# Tuning a minibinder for a UspA domain protein

The target is a UspA domain-containing protein from an unclassified Nitrospirota bacterium. Its site is mostly helices and adjoining loops, mixing hydrophobic and charged side chains.

Target sequence: MFRTILVPTDFSSCSRKAYDKAAELAVRFDGKIILMTVVDQRILDSAGRLGLGTKRTVEAAALKETKRLFTRFVKALRDRGRIREEAIVFGAPDAEIAKKAREIRADLIVMGSHGKTGPIDYVLFGSTAEKIVRMTPCPVLTVPL

Starting binder, a helical design of 84 residues: SKVGLMIRAIRRYFKLKDYVEYQVRKYGIKDNKDILKQYIKELNAEYEKVAKQEPNNEEEKKRMQNFKDILKKEVEKTEKVIAQ

All structures here are computed, so every effect on binding is a prediction rather than a measurement. Each trial makes one swap in the parent sequence, the best design so far.

## 1. Phenylalanine 14 to leucine

Phe14, in the binder's first helix, rests against the target's Arg42, Ile43 and Ser46. Is leucine tolerated here without loss of affinity?

Result: Yes, and predicted affinity even improves, so the swap is kept. Leu14 still meets Arg42 and Ile43 but leaves Ser46. The contacts alone don't explain the gain, though leucine may sit more comfortably in the helix.

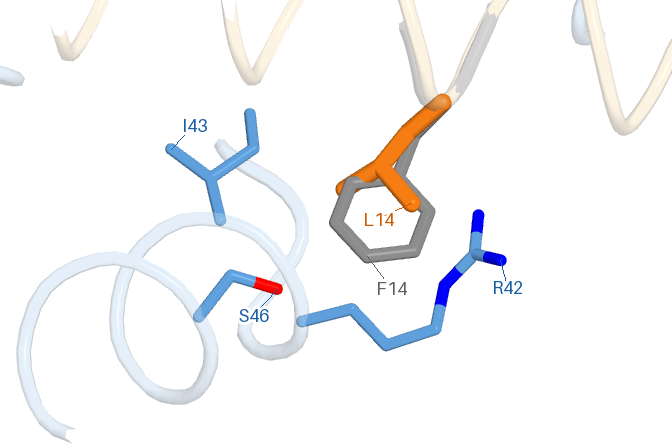
Phenylalanine 14 (gray) to leucine (orange), with the target's Arg42, Ile43 and Ser46 in blue. Each close-up shows one of several predicted models, with close polar atoms joined by dashes; a bond that most other predictions lack is treated as absent in the text.

## 2. Tyrosine 39 to isoleucine

Tyr39, in the binder's second helix, contacts the target's Ile120. What does isoleucine here do to affinity?

Result: It reduces predicted affinity, and Tyr39 stays. Ile39 still touches Ile120, while binder Tyr19 and Ile70 gain contacts with target Leu124 and Leu50, respectively. None of this explains the drop; perhaps tyrosine supports the binder's own fold.

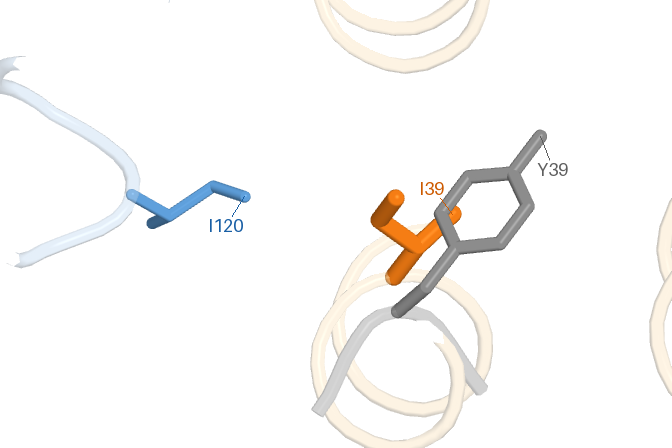
Tyrosine 39 to isoleucine, beside the target's Ile120.

## 3. Asparagine 66 to arginine

Asn66, in the binder's third helix, only grazes the target's Leu50. How would arginine change the interaction?

Result: It is predicted to strengthen it, and Arg66 joins the parent sequence. Arginine lies against Leu50 and hydrogen-bonds to its backbone. The longer side chain probably helps by covering more of this hydrophobic residue.

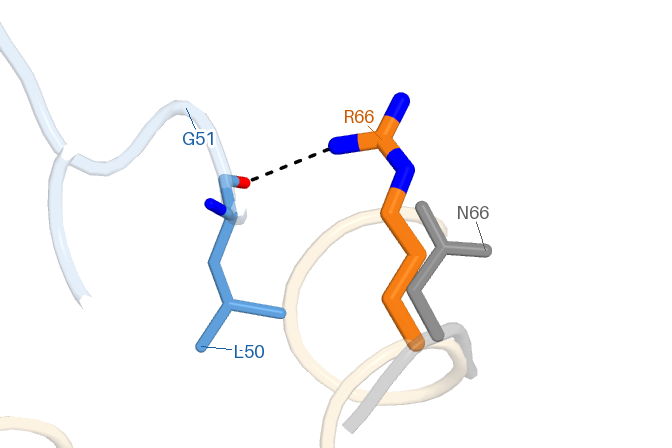
Asparagine 66 to arginine, with the target's Leu50 and Gly51.

## 4. Isoleucine 10 to leucine

The binder's Ile10, in the first helix, nestles among target Ile43, Ser46, Ala47 and Leu50. Can its isomer leucine stand in without loss of affinity?

Result: No, predicted affinity falls, so Ile10 remains. Leu10 loses Ile43 while keeping the other partners. Isoleucine branches closer to the backbone, a shape that may fill this spot better.

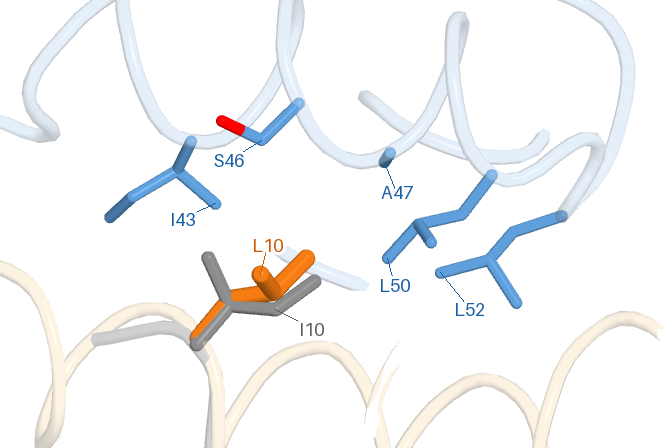
Isoleucine 10 to leucine, among the target's Ile43, Ser46, Ala47, Leu50 and Leu52.

## 5. Tyrosine 39 to alanine

In the parent sequence's current model, binder Tyr39 just brushes the target's Ile120. What does trimming it to alanine do to affinity?

Result: It lowers computed affinity, and the swap is dropped. Ala39 has no lasting target contact. Binder Gln23 also loses its hydrogen bond to the backbone of target Gly115, and binder Gln38 leaves Ile120. The ring may therefore help position its neighbors.

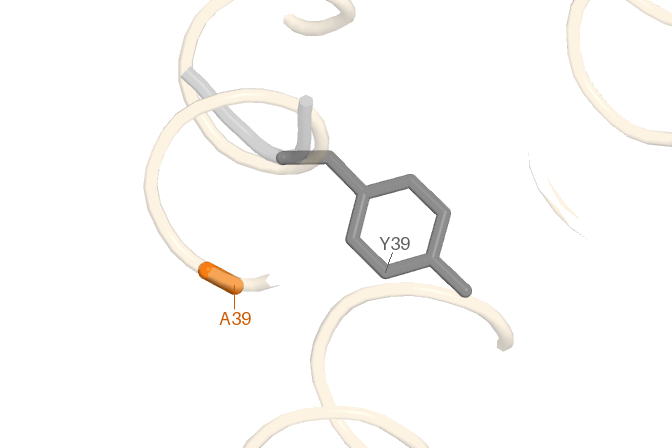
Tyrosine 39 to alanine, with the old binder laid onto the new pose and no target residue near enough to draw.

## 6. Isoleucine 10 to lysine

Binder Ile10 sits against the largely nonpolar target patch of Ile43, Ser46, Ala47 and Leu50. How would lysine change the interaction?

Result: It is expected to weaken it greatly, and Ile10 is retained. The variant cannot be placed reliably on the target, so its contacts are unknown. Burying a charge in this patch is probably costly.

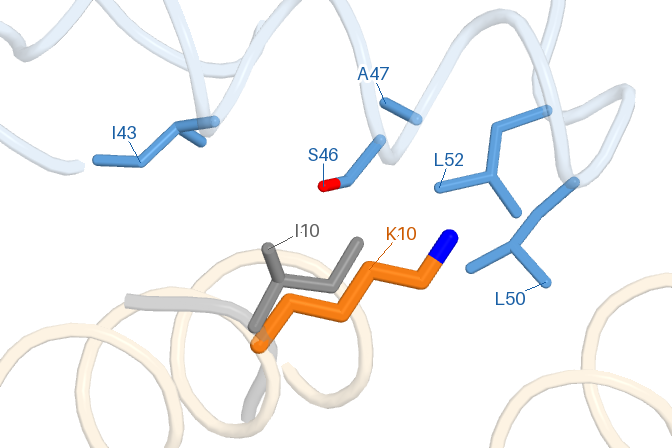
Isoleucine 10 to lysine, overlaid on the parent's pose with target Ile43, Ser46, Ala47, Leu50 and Leu52.

## 7. Arginine 63 to tyrosine

Arg63, in the binder's third helix, lies across the target's Leu50, Gly51 and Leu52. Is tyrosine tolerated without loss of affinity?

Result: Yes, and predicted affinity improves greatly, so Tyr63 is carried forward. It touches the same residues, although binder Gln23 loses its hydrogen bond to the backbone of target Gly115. A flat, uncharged ring plausibly suits this hydrophobic helix end and loop better than flexible, charged arginine.

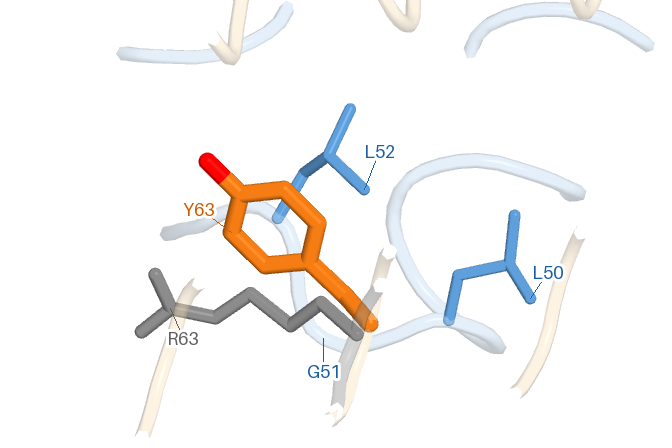
Arginine 63 to tyrosine, against the target's Leu50, Gly51 and Leu52.

## 8. Aspartate 69 to asparagine

Asp69, also in the binder's third helix, makes no consistent target contact. What does neutral asparagine do to affinity?

Result: It leaves predicted affinity about the same, and Asp69 stays. Asn69 finds no steady partner either, which likely explains the indifference. Binder Glu42 comes near the like-charged target Asp121 without evident cost.

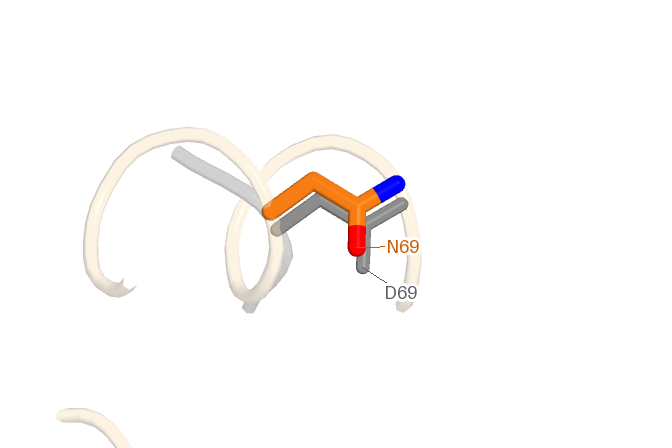
Aspartate 69 to asparagine, with no target residue close enough to show.

## 9. Glutamate 42 to aspartate

The binder's Glu42, in the second helix, leans on the target's Ile120. How would the shorter aspartate change the interaction?

Result: The prediction is that it likely wouldn't, and Glu42 remains. Asp42 only skims Ile120, and binder Lys15 stops packing against target Asp10. Those packing contacts seem to contribute little.

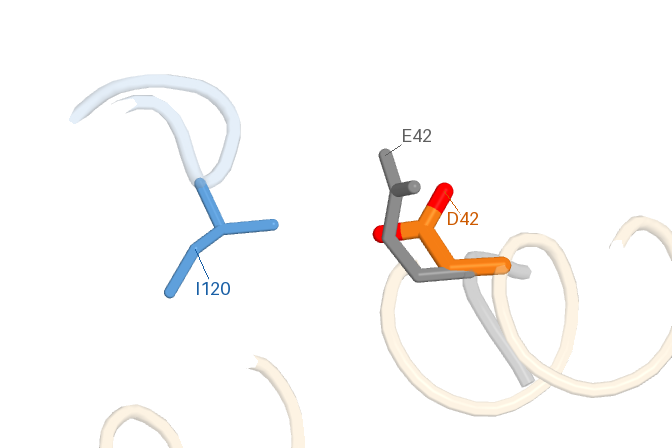
Glutamate 42 to aspartate, near the target's Ile120.

## 10. Arginine 66 to leucine

Binder Arg66 both covers the target's Leu50 and hydrogen-bonds to its backbone. Is leucine accepted without loss of affinity?

Result: Yes, with modelled affinity essentially unchanged, though the parent sequence keeps Arg66. Leu66 contacts Leu50 without the hydrogen bond. Elsewhere, binder Arg11 gains target Leu69, and binder Tyr63 loses target Gly51. Since leucine matches arginine, nonpolar contact with Leu50 probably matters more than the bond or the charge.

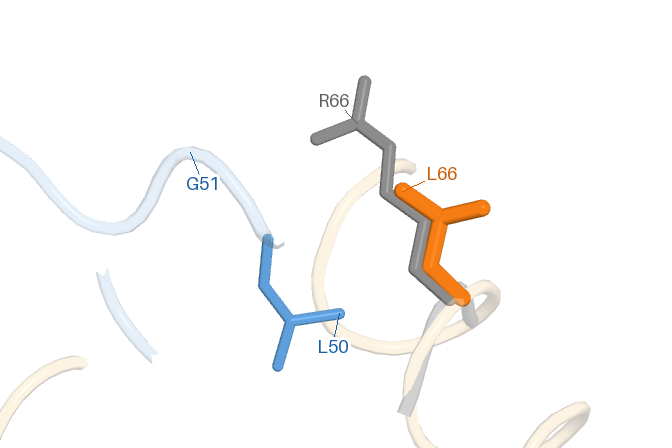
Arginine 66 to leucine, with the target's Leu50 and Gly51.

## 11. Isoleucine 10 to methionine

Binder Ile10 spans target Ile43, Ser46, Ala47 and Leu50. What does methionine, hydrophobic but unbranched, do to affinity?

Result: It reduces predicted affinity and is not kept. Like leucine, Met10 misses Ile43 while holding the rest, and a new contact between binder Arg11 and target Phe11 does not compensate. Shape appears to count here as well as hydrophobicity.

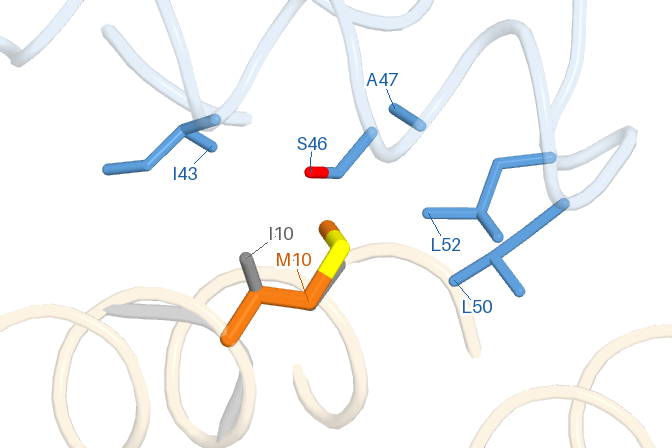
Isoleucine 10 to methionine, among the target's Ile43, Ser46, Ala47, Leu50 and Leu52.

## 12. Isoleucine 10 to glycine

Glycine removes the side chain with which binder Ile10 reaches target Ile43, Ser46, Ala47 and Leu50. How would that change the interaction?

Result: It would weaken it sharply, by prediction, so Ile10 stays. No trustworthy bound arrangement emerges. Glycine probably leaves the patch uncovered, and its flexibility may also loosen the helix.

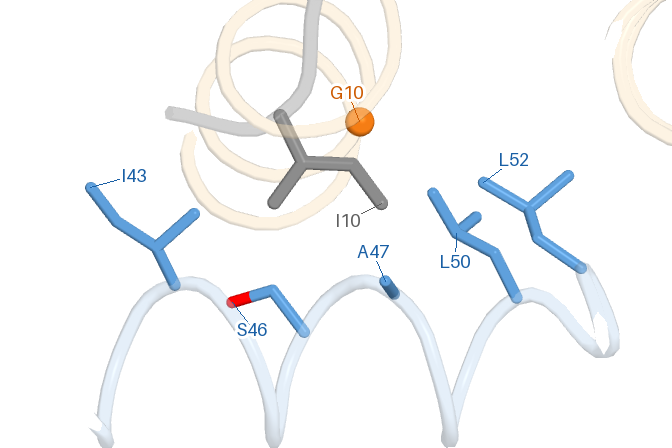
Isoleucine 10 to glycine, overlaid on the parent's pose with target Ile43, Ser46, Ala47, Leu50 and Leu52.

## 13. Leucine 14 to tyrosine

Binder Leu14 touches the target's Arg42 and Ile43. Is tyrosine tolerated without loss of affinity?

Result: Yes, computed affinity holds about level, and Leu14 remains. Tyr14 meets Arg42 and Ser46, hydrogen-bonding to the serine, but gives up Ile43, while binder Ile10 loses Ser46. These changes may cancel. Because this large ring is accepted, size alone seems unlikely to explain leucine's advantage over phenylalanine.

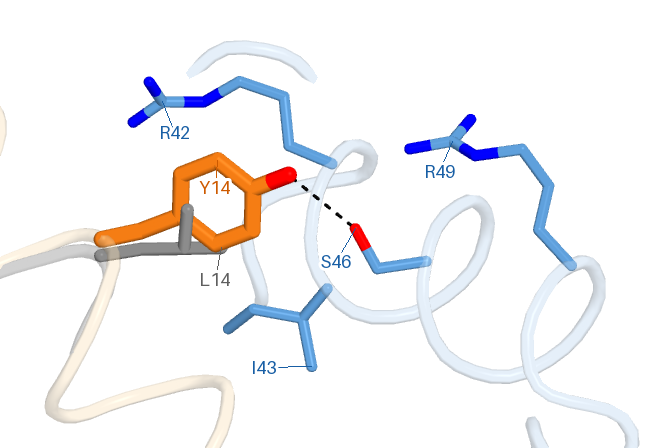
Leucine 14 to tyrosine, with the target's Arg42, Ile43, Ser46 and Arg49.

## 14. Aspartate 18 to proline

Asp18, in the binder's first helix, forms a salt bridge with target Arg42 and lies near the like-charged target Asp40. What does proline do to affinity?

Result: It cuts predicted affinity severely and is discarded. The model gives no dependable placement. Proline cannot form the salt bridge and tends to break helices; either could be responsible, and this trial cannot separate them.

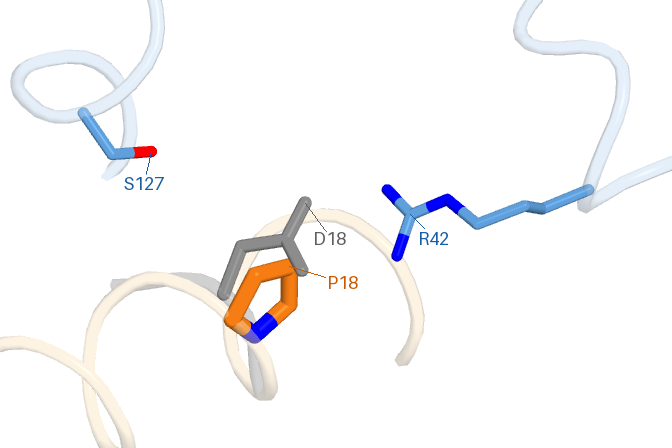
Aspartate 18 to proline, overlaid on the parent's pose with target Arg42 and Ser127.

## 15. Tyrosine 19 to phenylalanine

The binder's Tyr19, in the first helix, contacts target His114, Ile120, Val123 and Leu124. How would phenylalanine, which lacks the hydroxyl, change the interaction?

Result: Little or no change is predicted, and Tyr19 stays. Phe19 keeps His114 and Ile120 but loses Val123 and Leu124. The hydroxyl appears dispensable when the ring remains.

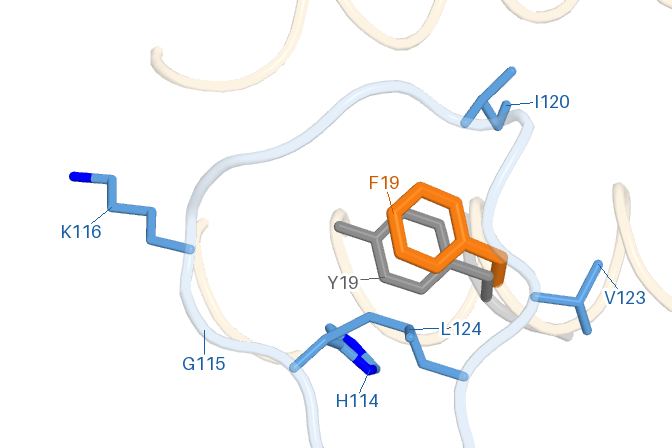
Tyrosine 19 to phenylalanine, with the target's His114, Gly115, Lys116, Ile120, Val123 and Leu124.

## 16. Valine 3 to tryptophan

Val3, near the start of the binder's first helix, lightly touches target Leu52 and Ala61. Can tryptophan replace it without loss of affinity?

Result: No, much predicted affinity is lost, and Val3 remains. Trp3 presses against target Leu52, Thr57 and Ala61 and hydrogen-bonds to the Leu52 backbone. However, binder Ile10 loses target Ser46, and binder Arg11 loses its hydrogen bond to the backbone of target Asp10. The bulky ring may gain local contacts by nudging the helix out of place.

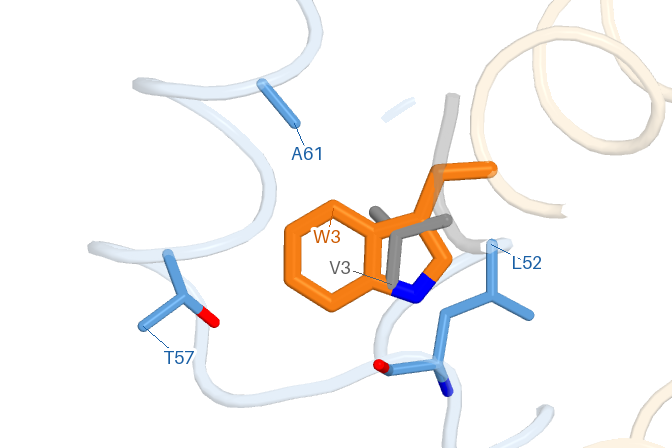
Valine 3 to tryptophan, beside the target's Leu52, Thr57 and Ala61.

## 17. Tyrosine 63 to leucine

Binder Tyr63 covers the target's Leu50, Gly51 and Leu52. What does leucine here do to affinity?

Result: It greatly reduces modelled affinity, so Tyr63 is retained. Leu63 reaches only Leu52. Hydrophobicity alone seems insufficient, and the ring's breadth probably lets it span both target leucines.

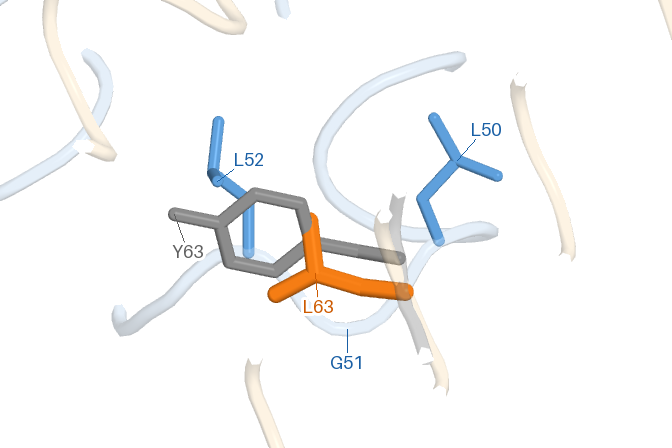
Tyrosine 63 to leucine, with the target's Leu50, Gly51 and Leu52.

## 18. Glycine 4 to tyrosine

Gly4, in the binder's first helix, makes only faint contact with target Glu65. How would tyrosine change the interaction?

Result: It is not expected to change it appreciably, and Gly4 stays. Tyr4 lies against target Ala61 and Lys64, while binder Arg11 trades its hydrogen bond to the target's Asp10 backbone for one to target Thr66. Added contact at this edge apparently brings no net benefit.

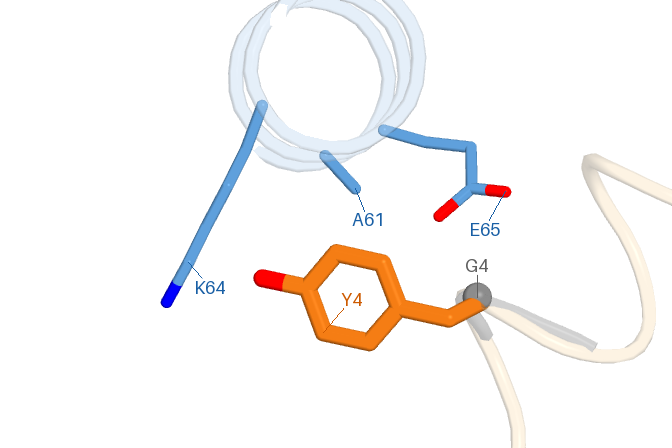
Glycine 4 to tyrosine, near the target's Ala61, Lys64 and Glu65.

## The final design

The best design carries phenylalanine 14 to leucine, asparagine 66 to arginine and arginine 63 to tyrosine. Its predicted binding is far better than the starting binder's, and its interface is modelled with confidence.

Final sequence: SKVGLMIRAIRRYLKLKDYVEYQVRKYGIKDNKDILKQYIKELNAEYEKVAKQEPNNEEEKKYMQRFKDILKKEVEKTEKVIAQ

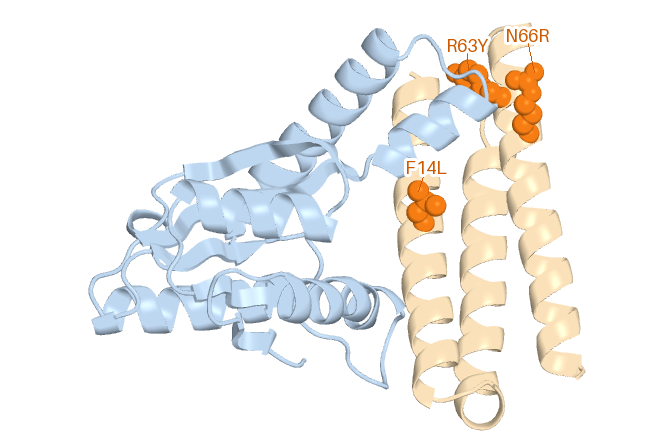
The final complex, with the target pale blue, the binder pale orange and the side chains that differ from the start as orange spheres.

## What this target wants

The predictions favor well-fitted, largely nonpolar cover over the target's stretch from Ile43 to Leu52. On the binder, that means isoleucine at position 10, the only residue tried there that is seen to reach Ile43, and a broad ring such as tyrosine at 63. Position 66 benefits from a side chain that lies against Leu50, whether arginine or leucine. Leucine and tyrosine serve about equally at 14.

Around the target's His114 and Ile120, binder position 19 accepts tyrosine or phenylalanine, while 39 favors tyrosine over isoleucine or alanine, possibly for structural support. Binder Arg8, Lys15, Asp18 and Lys26 form modelled salt bridges with target Glu65, Asp10, Arg42 and Glu130, respectively, though no trial isolates their value.

The predictions argue most strongly against lysine or glycine at binder position 10, proline at 18, tryptophan at 3 and leucine at 63. Overall, they favor a close fit to the target's hydrophobic patch over extra contacts at its edge.